Researcher: What surface does the binder cover? The target is a CopY family transcriptional regulator from unclassified Theionarchaea, possibly a single domain, and the binder is an antibody Fv.

Target: MFQWHKFSPDEKGIKKILGPLESAIMQIMWEEEISSARDVYEIMRKKDKDTRRSTISIMMNRLCDRGLLDRRSEKGKGGDRYVYTVRIAKEEFSQAVVSKVMRGLLETFQDATLQYVRNHLSEKL

Starting Fv: VH: QVQLVQSGAEVKKPGSSVKVSCKASGGYFHVSSISWVRQAPGQGLEWMGGIYILDDITNYAQKFQGRVTITADESTSTAYMELSSLRSEDTAVYYCARGRGADNFTLLLVWGKGTTVTVSS VL: QSVLTQPPSVSAAPGQKVTISCSGSSSNIGSNYVSWYQQLPGTAPKLLIYDDEYRPSGIPDRFSGSKSGTSATLGITGLQTGDEADYYCGTADDSDGIQMVFGGGTKLTVL

Predicted structure:
């Protein structure tokens, strides 16, 4: 499982759960599945020229520590480098977030949560 | 998810050239590598060469050096392979495949469906 | 002619295990990561195993890879009729610049 502590409902998309940079990196990694910090940096800097490679490397290692990515070393130009892979698929991430948020709502606001689901389930389906 | 869509089948005469296209969708084309692999009828896979798009680095199999040209157009997310001086032995299915980023043409993560090229007199 | 040597065919019954060998040299398998590709009849190849032993997303764990010295092995357990295909090993060869090389392919028949 991966680690997270904050849900920000007013943010857009997965920024509700991850910081802006972490969100951008994870969206790239879910598309690429296997990548390096260099390649992620080159993708990111095309959108934001102020992006620094060291910042991307640090954040990708933090995503590994949080259980979202895995890494391993491999030989490359200029010595060893890390290859990063997705540890938690996008679908698994979504299910884990929904589970944790819904469990919290049911524990704290059971009647209101159940009433909301009951009232909106038939209309949303 | 990365997908590769290749151009349609070609019938060519000996001595002519063929140019096969490979359009990528999904993923990030500008940091991609694209390899070309062919397969003659009833035969195995044969690597022809590849391109790493960001640095515009190409590498060709020795067998095809001088006859093959691999290029990419980032604006259309399309890679091309052109094979010249065609002979009947060049009759094959030509695949493009996406590799893992910089300097790694040798891991082929996603494959196109192939383009049949027939060389006949 | 292929630089890497694979048996031309292997067979086993449904539910059984099969292994497919891939023999090379110090300039290819001995120095570089090995990948394995499955080609179902009439289709393009698909990656099964990369970097000697890792499965991409969507490949079941009954497919495994290993390497020892200049030889690599693809293992398939719980054989299904849908596993009938040609299987290719691939790797870099450093002997004359960086080239990609493939084995000659192994036809798997599930009896």

Modeller: It covers two helices, the loop between them and neighbouring strands, where acidic and basic side chains surround the hydrophobic Ile28, Ile34 and Ile43. Every structure and binding outcome here comes from prediction, with nothing measured. Binder residues carry HC or LC for heavy or light chain and are numbered sequentially along each; unprefixed residues are the target's.

Researcher: The first round is LC Y50W, where the framework tyrosine rests against Ile34. Is its predicted effect on affinity positive, negative or null?

Modeller: Positive, most likely. The tryptophan keeps Ile34 and also reaches Arg72, Val83 and Thr85. Its larger ring probably covers strand surface that tyrosine leaves exposed. This becomes the working design.

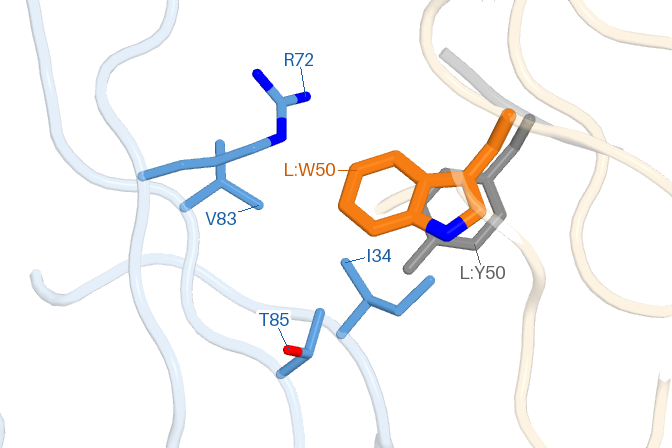
LC Y50W beside Ile34, Arg72, Val83 and Thr85, with the old side chain gray, the new one orange and target residues blue. In every panel, a dashed line is a polar contact in that particular model; some don't hold up in repeat predictions, and the text doesn't count them.

Researcher: Next is HC Y28P + HC G101P + LC Y54H. HC Tyr28 lies against Ile28, Glu31, Glu32 and Ile43, with a backbone hydrogen bond to Glu32. HC Gly101 grazes Asp39, and LC Tyr54 leans on Arg72. Gain or loss?

Modeller: Seemingly a large loss, with no reliable pose predicted. Proline restricts the backbone and lacks an amide hydrogen, so either heavy-chain loop may be distorted, but the three mutations cannot be separated.

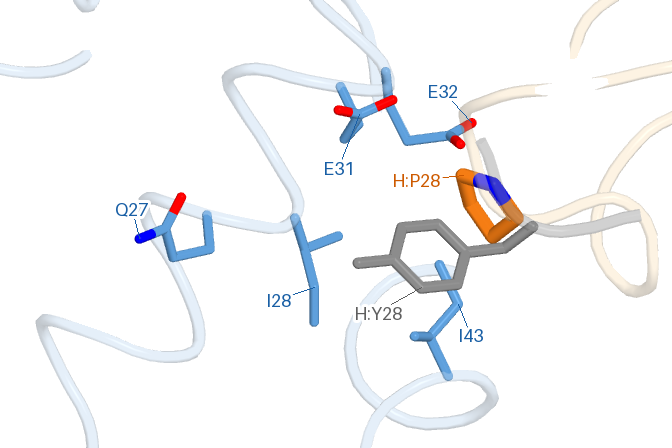
HC Y28P laid onto the earlier pose, near Ile28, Glu31, Glu32 and Ile43.

Researcher: What does HC Y28F + HC L109I do to affinity? It changes that same tyrosine and a leucine that just brushes Ile34.

Modeller: Nothing meaningful; predicted affinity holds steady. Phenylalanine keeps the tyrosine's contacts, suggesting the hydroxyl is dispensable. HC Ile109 settles against Ile34, while LC Asp51 loses its salt bridge to Arg72. Neither mutation is kept.

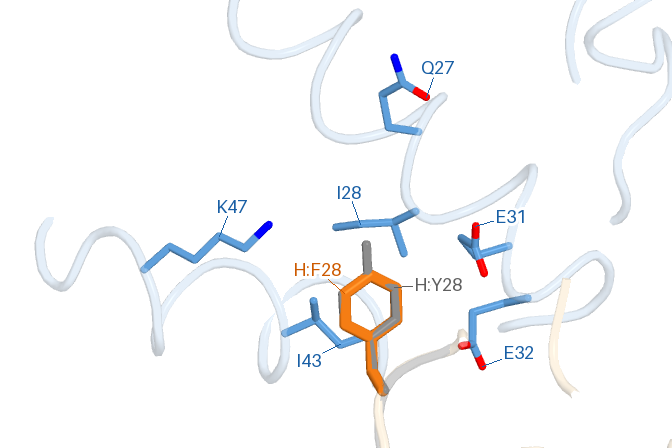
HC Y28F among Ile28, Glu31, Glu32 and Ile43.

Researcher: How is binding affected by LC Y54I, replacing the ring against Arg72?

Modeller: Negatively, in the prediction. Isoleucine finds no stable contact, and across the interface three heavy-chain backbone hydrogen bonds to Glu31 and Glu32 disappear, though HC Tyr28 gains a bond to Glu31. A flat ring probably suits the arginine better than a short, branched side chain.

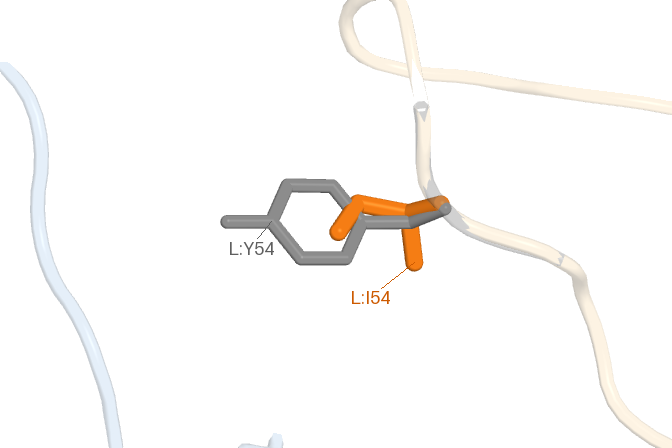
LC Y54I, with the old binder laid onto the new pose and no target residue close enough to draw.

Researcher: HC Y28E replaces the tyrosine lying among Ile28, Glu31, Glu32 and Ile43. Does the variant gain or lose affinity?

Modeller: It loses a great deal of predicted affinity, and no convincing complex emerges. The likely cause is a negative charge placed between two isoleucines and two glutamates, where it is both poorly solvated and repelled.

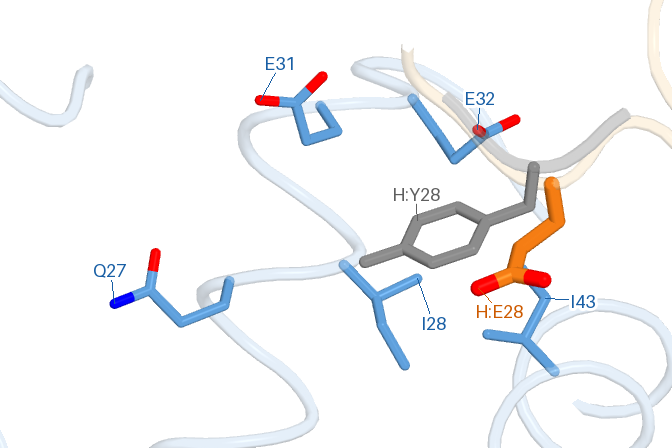
HC Y28E laid onto the earlier pose, near Ile28, Glu31, Glu32 and Ile43.

Researcher: Take HC Y28D + HC H30N, changing that tyrosine and the histidine against Ile43 and Lys46. Is binding increased, decreased or unchanged?

Modeller: Sharply decreased, by prediction, again without a trustworthy pose. Aspartate plausibly meets the same trouble as glutamate, although the asparagine's share is unknown.

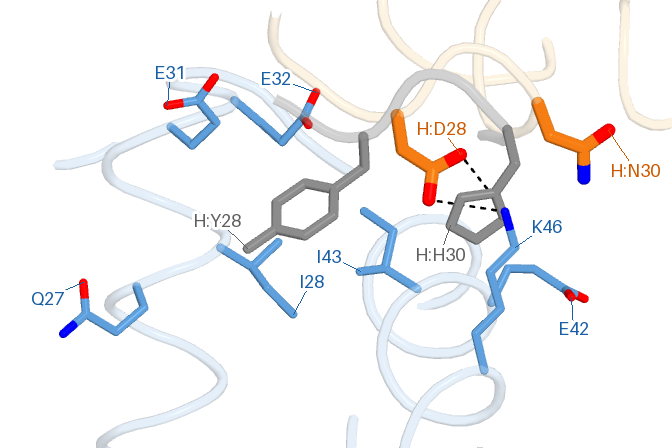
HC Y28D + HC H30N near Ile28, Glu31, Glu32, Ile43 and Lys46.

Researcher: Rate HC H30G + LC P56R as positive, negative or null. The histidine touches Ile43 and Lys46, and the proline has no lasting contact.

Modeller: Positive, the model suggests. LC Arg56 lies along Glu33 and forms a salt bridge with it, while HC Gly30 only skims Lys46. Pairing a loop glutamate is an appealing explanation, but neither mutation is tested alone. Both join the working design.

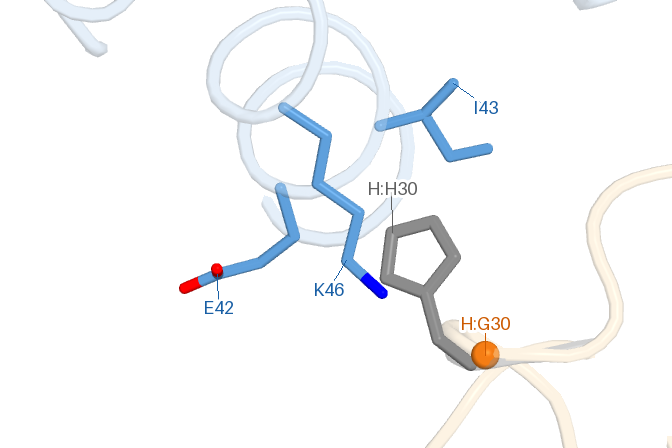
HC H30G near Glu42, Ile43 and Lys46.

Researcher: Is HC Y28V + HC D55K + LC S95E a gain or a loss? The tyrosine holds its usual contacts, and the other two currently have no steady partner.

Modeller: Seemingly neither; a predicted wash. HC Val28 gives up Ile28 and the glutamates, touching Ile43 and Lys46 instead. HC Lys55 comes near the like-charged Arg38, and LC Glu95 engages nothing. A smaller hydrophobic residue appears tolerable at HC 28, but the working design stays.

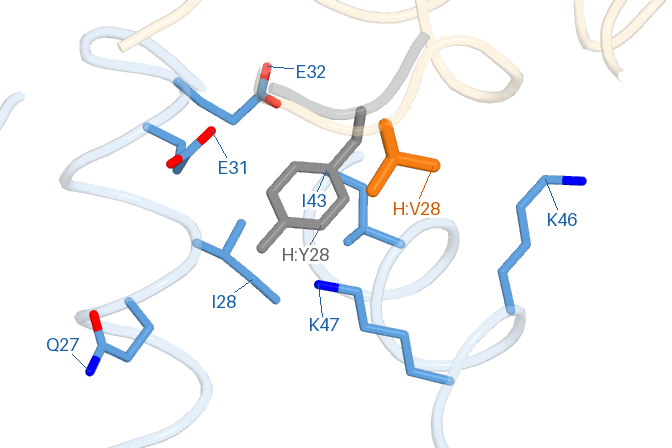
HC Y28V near Ile28, Glu31, Glu32, Ile43 and Lys46.

Researcher: What does HC V31A + HC R100H + HC G101D do? The valine contacts Asp39, Glu42, Ile43 and Lys46. The arginine lies on Ile34 and Val83 and pairs with Glu74, and the glycine grazes Asp39.

Modeller: It lowers predicted affinity steeply, leaving no dependable pose. Alanine offers less packing surface, histidine probably cannot reach Glu74, and aspartate puts an acid near Asp39. Any of these could contribute.

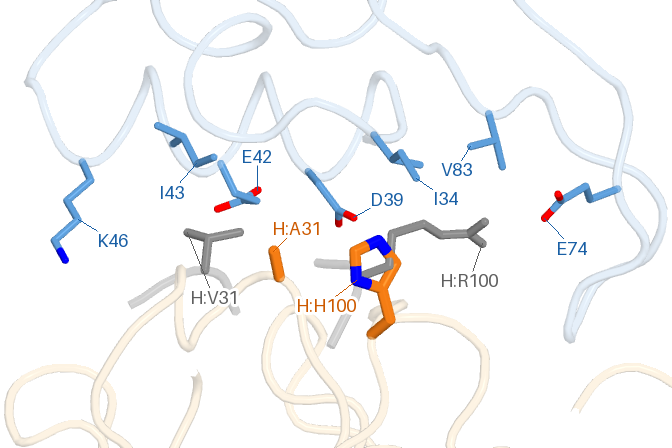
HC R100H + HC V31A near Ile34, Glu42, Ile43, Glu74 and Val83.

Researcher: How is binding affected by HC S33V + HC A102R? The serine has no regular contact, and the alanine makes a backbone hydrogen bond to Asp39.

Modeller: It isn't, really, in the model. HC Val33 stays out of contact, and HC Leu109 moves from Ile34 to Glu33. HC Arg102 trades the hydrogen bond for packing against Arg38, where like charges may cancel the benefit. The pair is set aside.

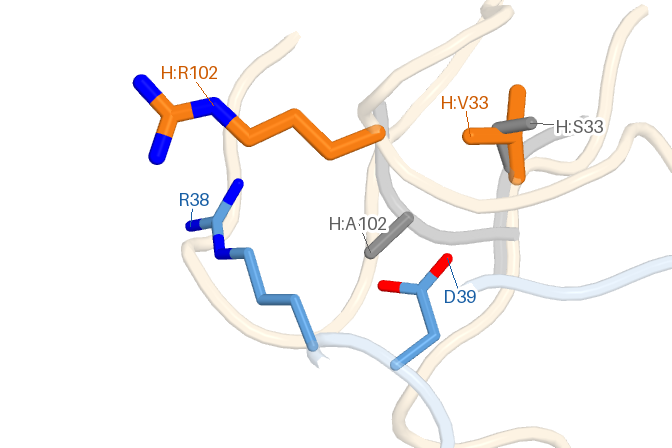
HC A102R + HC S33V, with Arg38 and Asp39.

Researcher: Does HC A102R alone, replacing that alanine bonded to Asp39, gain or lose affinity?

Modeller: Neither; computed affinity is essentially unchanged. The arginine again sits against Arg38 without an acidic partner, so the valine apparently masks no benefit in the previous round. It is not adopted here.

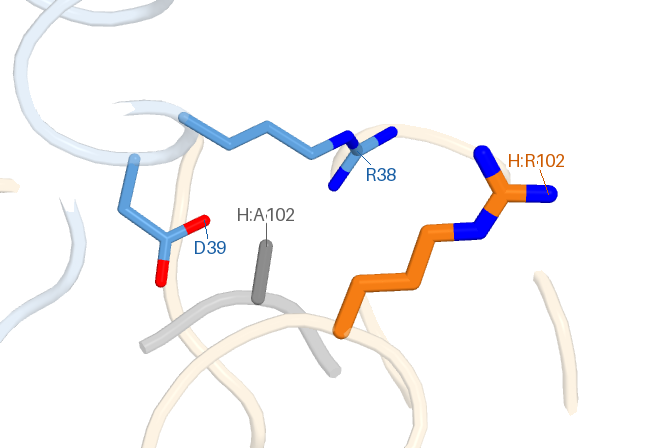
HC A102R beside Arg38 and Asp39.

Researcher: Classify LC E53K, at a glutamate with no steady target contact: increased, decreased or unchanged?

Modeller: Unchanged, as predicted binding goes. Lysine makes no contact either, and reversing a charge probably matters little without a partner nearby. The glutamate stays.

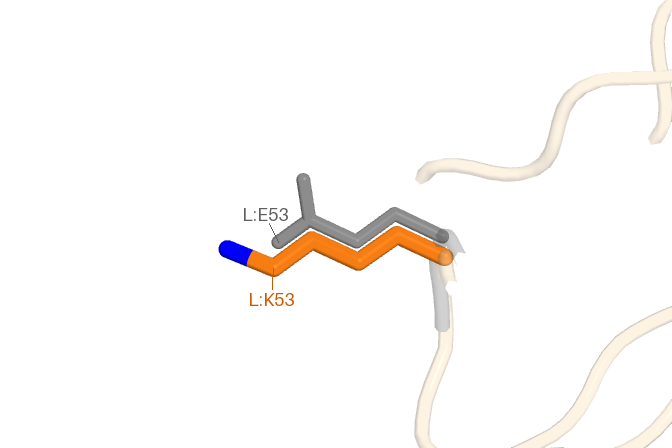
LC E53K, with no target residue close enough to draw.

Researcher: Rate LC Y33S + LC W50Y + LC R56L. The tyrosine rests on Glu74 and hydrogen-bonds to the Lys75 backbone, the tryptophan covers Ile34, Arg72, Val83 and Thr85, and the arginine pairs with Glu33.

Modeller: Strongly negative, the prediction indicates. LC Ser33 loses contact, LC Tyr50 keeps only Ile34 and Thr85, and LC Leu56 merely brushes Ile34, with no salt bridge. Three light-chain footholds shrink together. The first round suggests that losing tryptophan explains part of the drop.

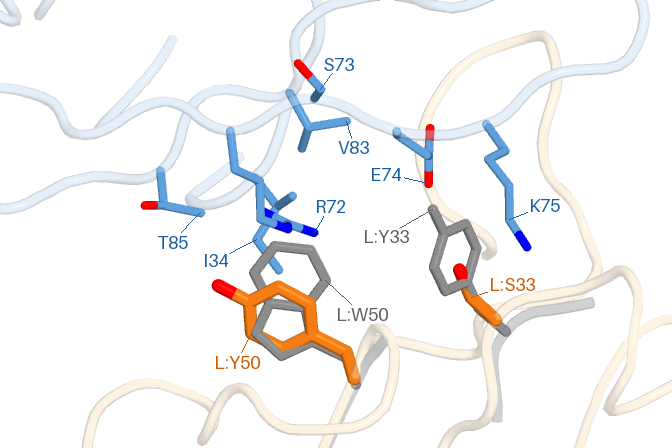
LC W50Y + LC Y33S near Ile34, Arg72, Glu74, Lys75, Val83 and Thr85.

Researcher: Is HC Y52Q + HC I53T + HC A102R a gain or a loss? The first two have no stable contact, and the alanine bonds to Asp39.

Modeller: Seemingly a gain in predicted binding. HC Gln52 and HC Thr53 remain off the target, but HC Arg102, still against Arg38, now forms a salt bridge with Glu42. HC Leu54 leaves Glu42, and HC Val31 leaves Asp39. Since the arginine alone is neutral, the CDR-H2 mutations seem to matter, perhaps by making room for it. All three enter the working design.

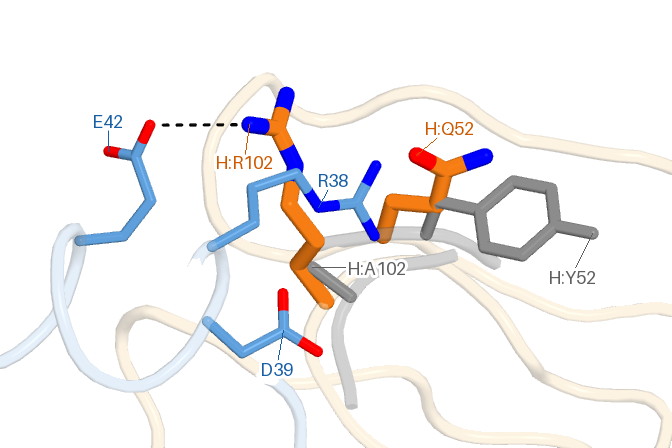
HC A102R + HC Y52Q, with Arg38, Asp39 and Glu42.

Researcher: What does HC Y28M do, replacing the tyrosine against Ile28, Glu31, Glu32 and Ile43?

Modeller: Nothing meaningful is predicted. Methionine lies against Ile43, Lys46 and Lys47. Like phenylalanine and valine, it keeps hydrophobic contact with Ile43, which may be the main requirement here. Tyrosine is retained.

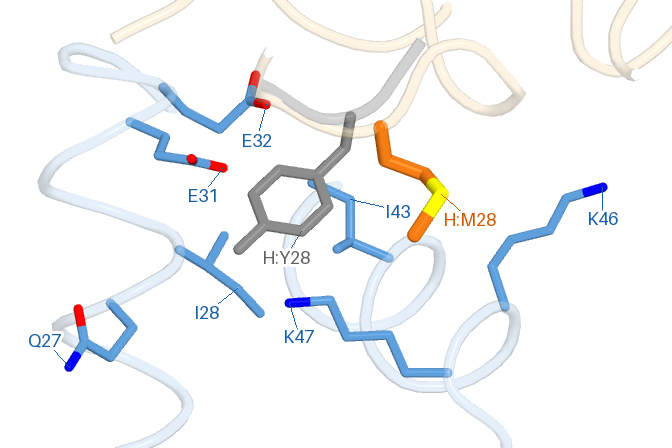
HC Y28M near Ile28, Ile43, Lys46 and Lys47.

Researcher: How is binding affected by HC R100D + HC G101Y? The arginine touches Ile34, Val83 and Glu74, and the glycine is just within reach of Asp39.

Modeller: Very negatively, by prediction, with no credible pose. Aspartate would face Glu74 with the same charge, and tyrosine may crowd the loop. Every variant replacing HC Gly101 fares badly, but each carries other mutations, so its importance remains uncertain.

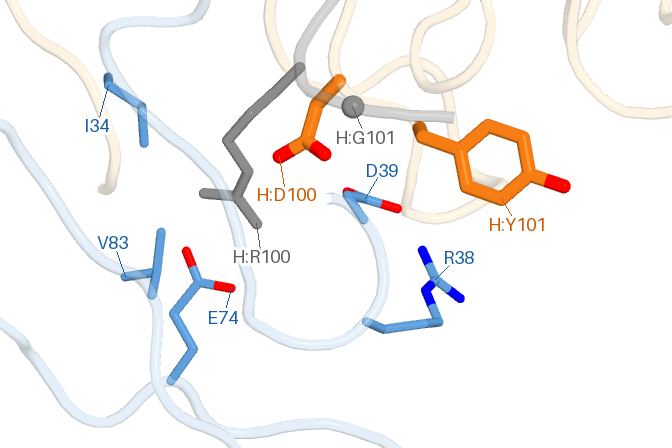
HC R100D + HC G101Y laid onto the earlier pose, near Ile34, Asp39, Glu74 and Val83.

Researcher: LC Y33G removes the ring that rests on Glu74 and bonds to the Lys75 backbone. Does the variant gain or lose affinity?

Modeller: It loses predicted affinity. Glycine makes neither contact, and new salt bridges elsewhere, HC Arg102 to Asp39 and HC Asp103 to Arg81, do not compensate. The tyrosine probably secures this strand edge, so it stays.

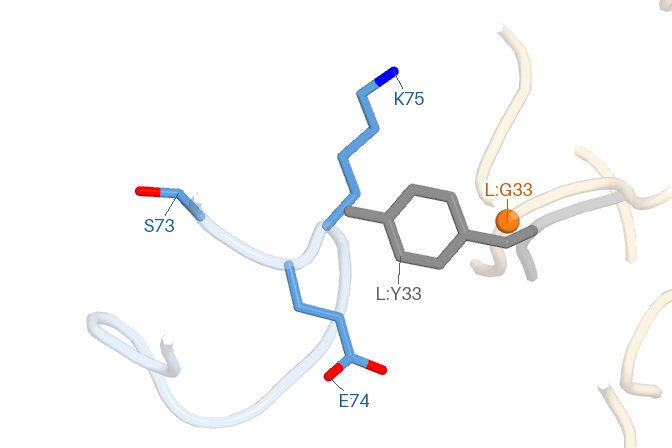
LC Y33G near Ser73, Glu74 and Lys75.

Researcher: Which design is best overall?

Modeller: The one carrying LC Y50W + LC P56R + HC H30G + HC Y52Q + HC I53T + HC A102R. It is predicted to bind far better than the starting Fv, with a confidently modelled interface.

Final Fv: VH: QVQLVQSGAEVKKPGSSVKVSCKASGGYFGVSSISWVRQAPGQGLEWMGGIQTLDDITNYAQKFQGRVTITADESTSTAYMELSSLRSEDTAVYYCARGRGRDNFTLLLVWGKGTTVTVSS VL: QSVLTQPPSVSAAPGQKVTISCSGSSSNIGSNYVSWYQQLPGTAPKLLIWDDEYRRSGIPDRFSGSKSGTSATLGITGLQTGDEADYYCGTADDSDGIQMVFGGGTKLTVL

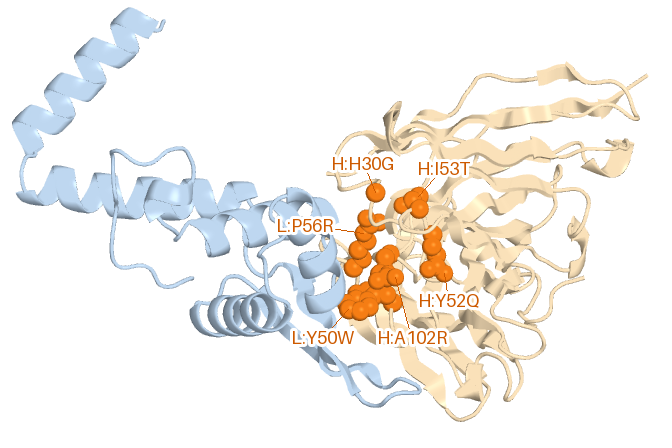
The whole final complex, with the target pale blue, the binder pale orange and side chains that differ from the start as orange spheres.

Researcher: What does this target want from a binder?

Modeller: The predictions favor light-chain aromatics along the strands: tryptophan at LC 50 over Ile34, Val83 and Thr85, and tyrosines at LC 54 against Arg72 and LC 33 against Glu74 and Lys75. On the helices, they favor a hydrophobic side chain at HC 28 touching Ile43, with HC Val31 alongside.

Around that packing, the best model pairs arginines with the target's glutamates: HC Arg98 with Glu32, HC Arg100 with Glu74, LC Arg56 with Glu33 and HC Arg102 with Glu42. None has its benefit isolated, and the last is favored only together with the CDR-H2 mutations.

The predictions argue against acids at HC 28 and against shrinking the light-chain aromatics. With less certainty, since these mutations come only in combinations, they also disfavor proline at HC 28 and replacing HC Arg100 or HC Gly101.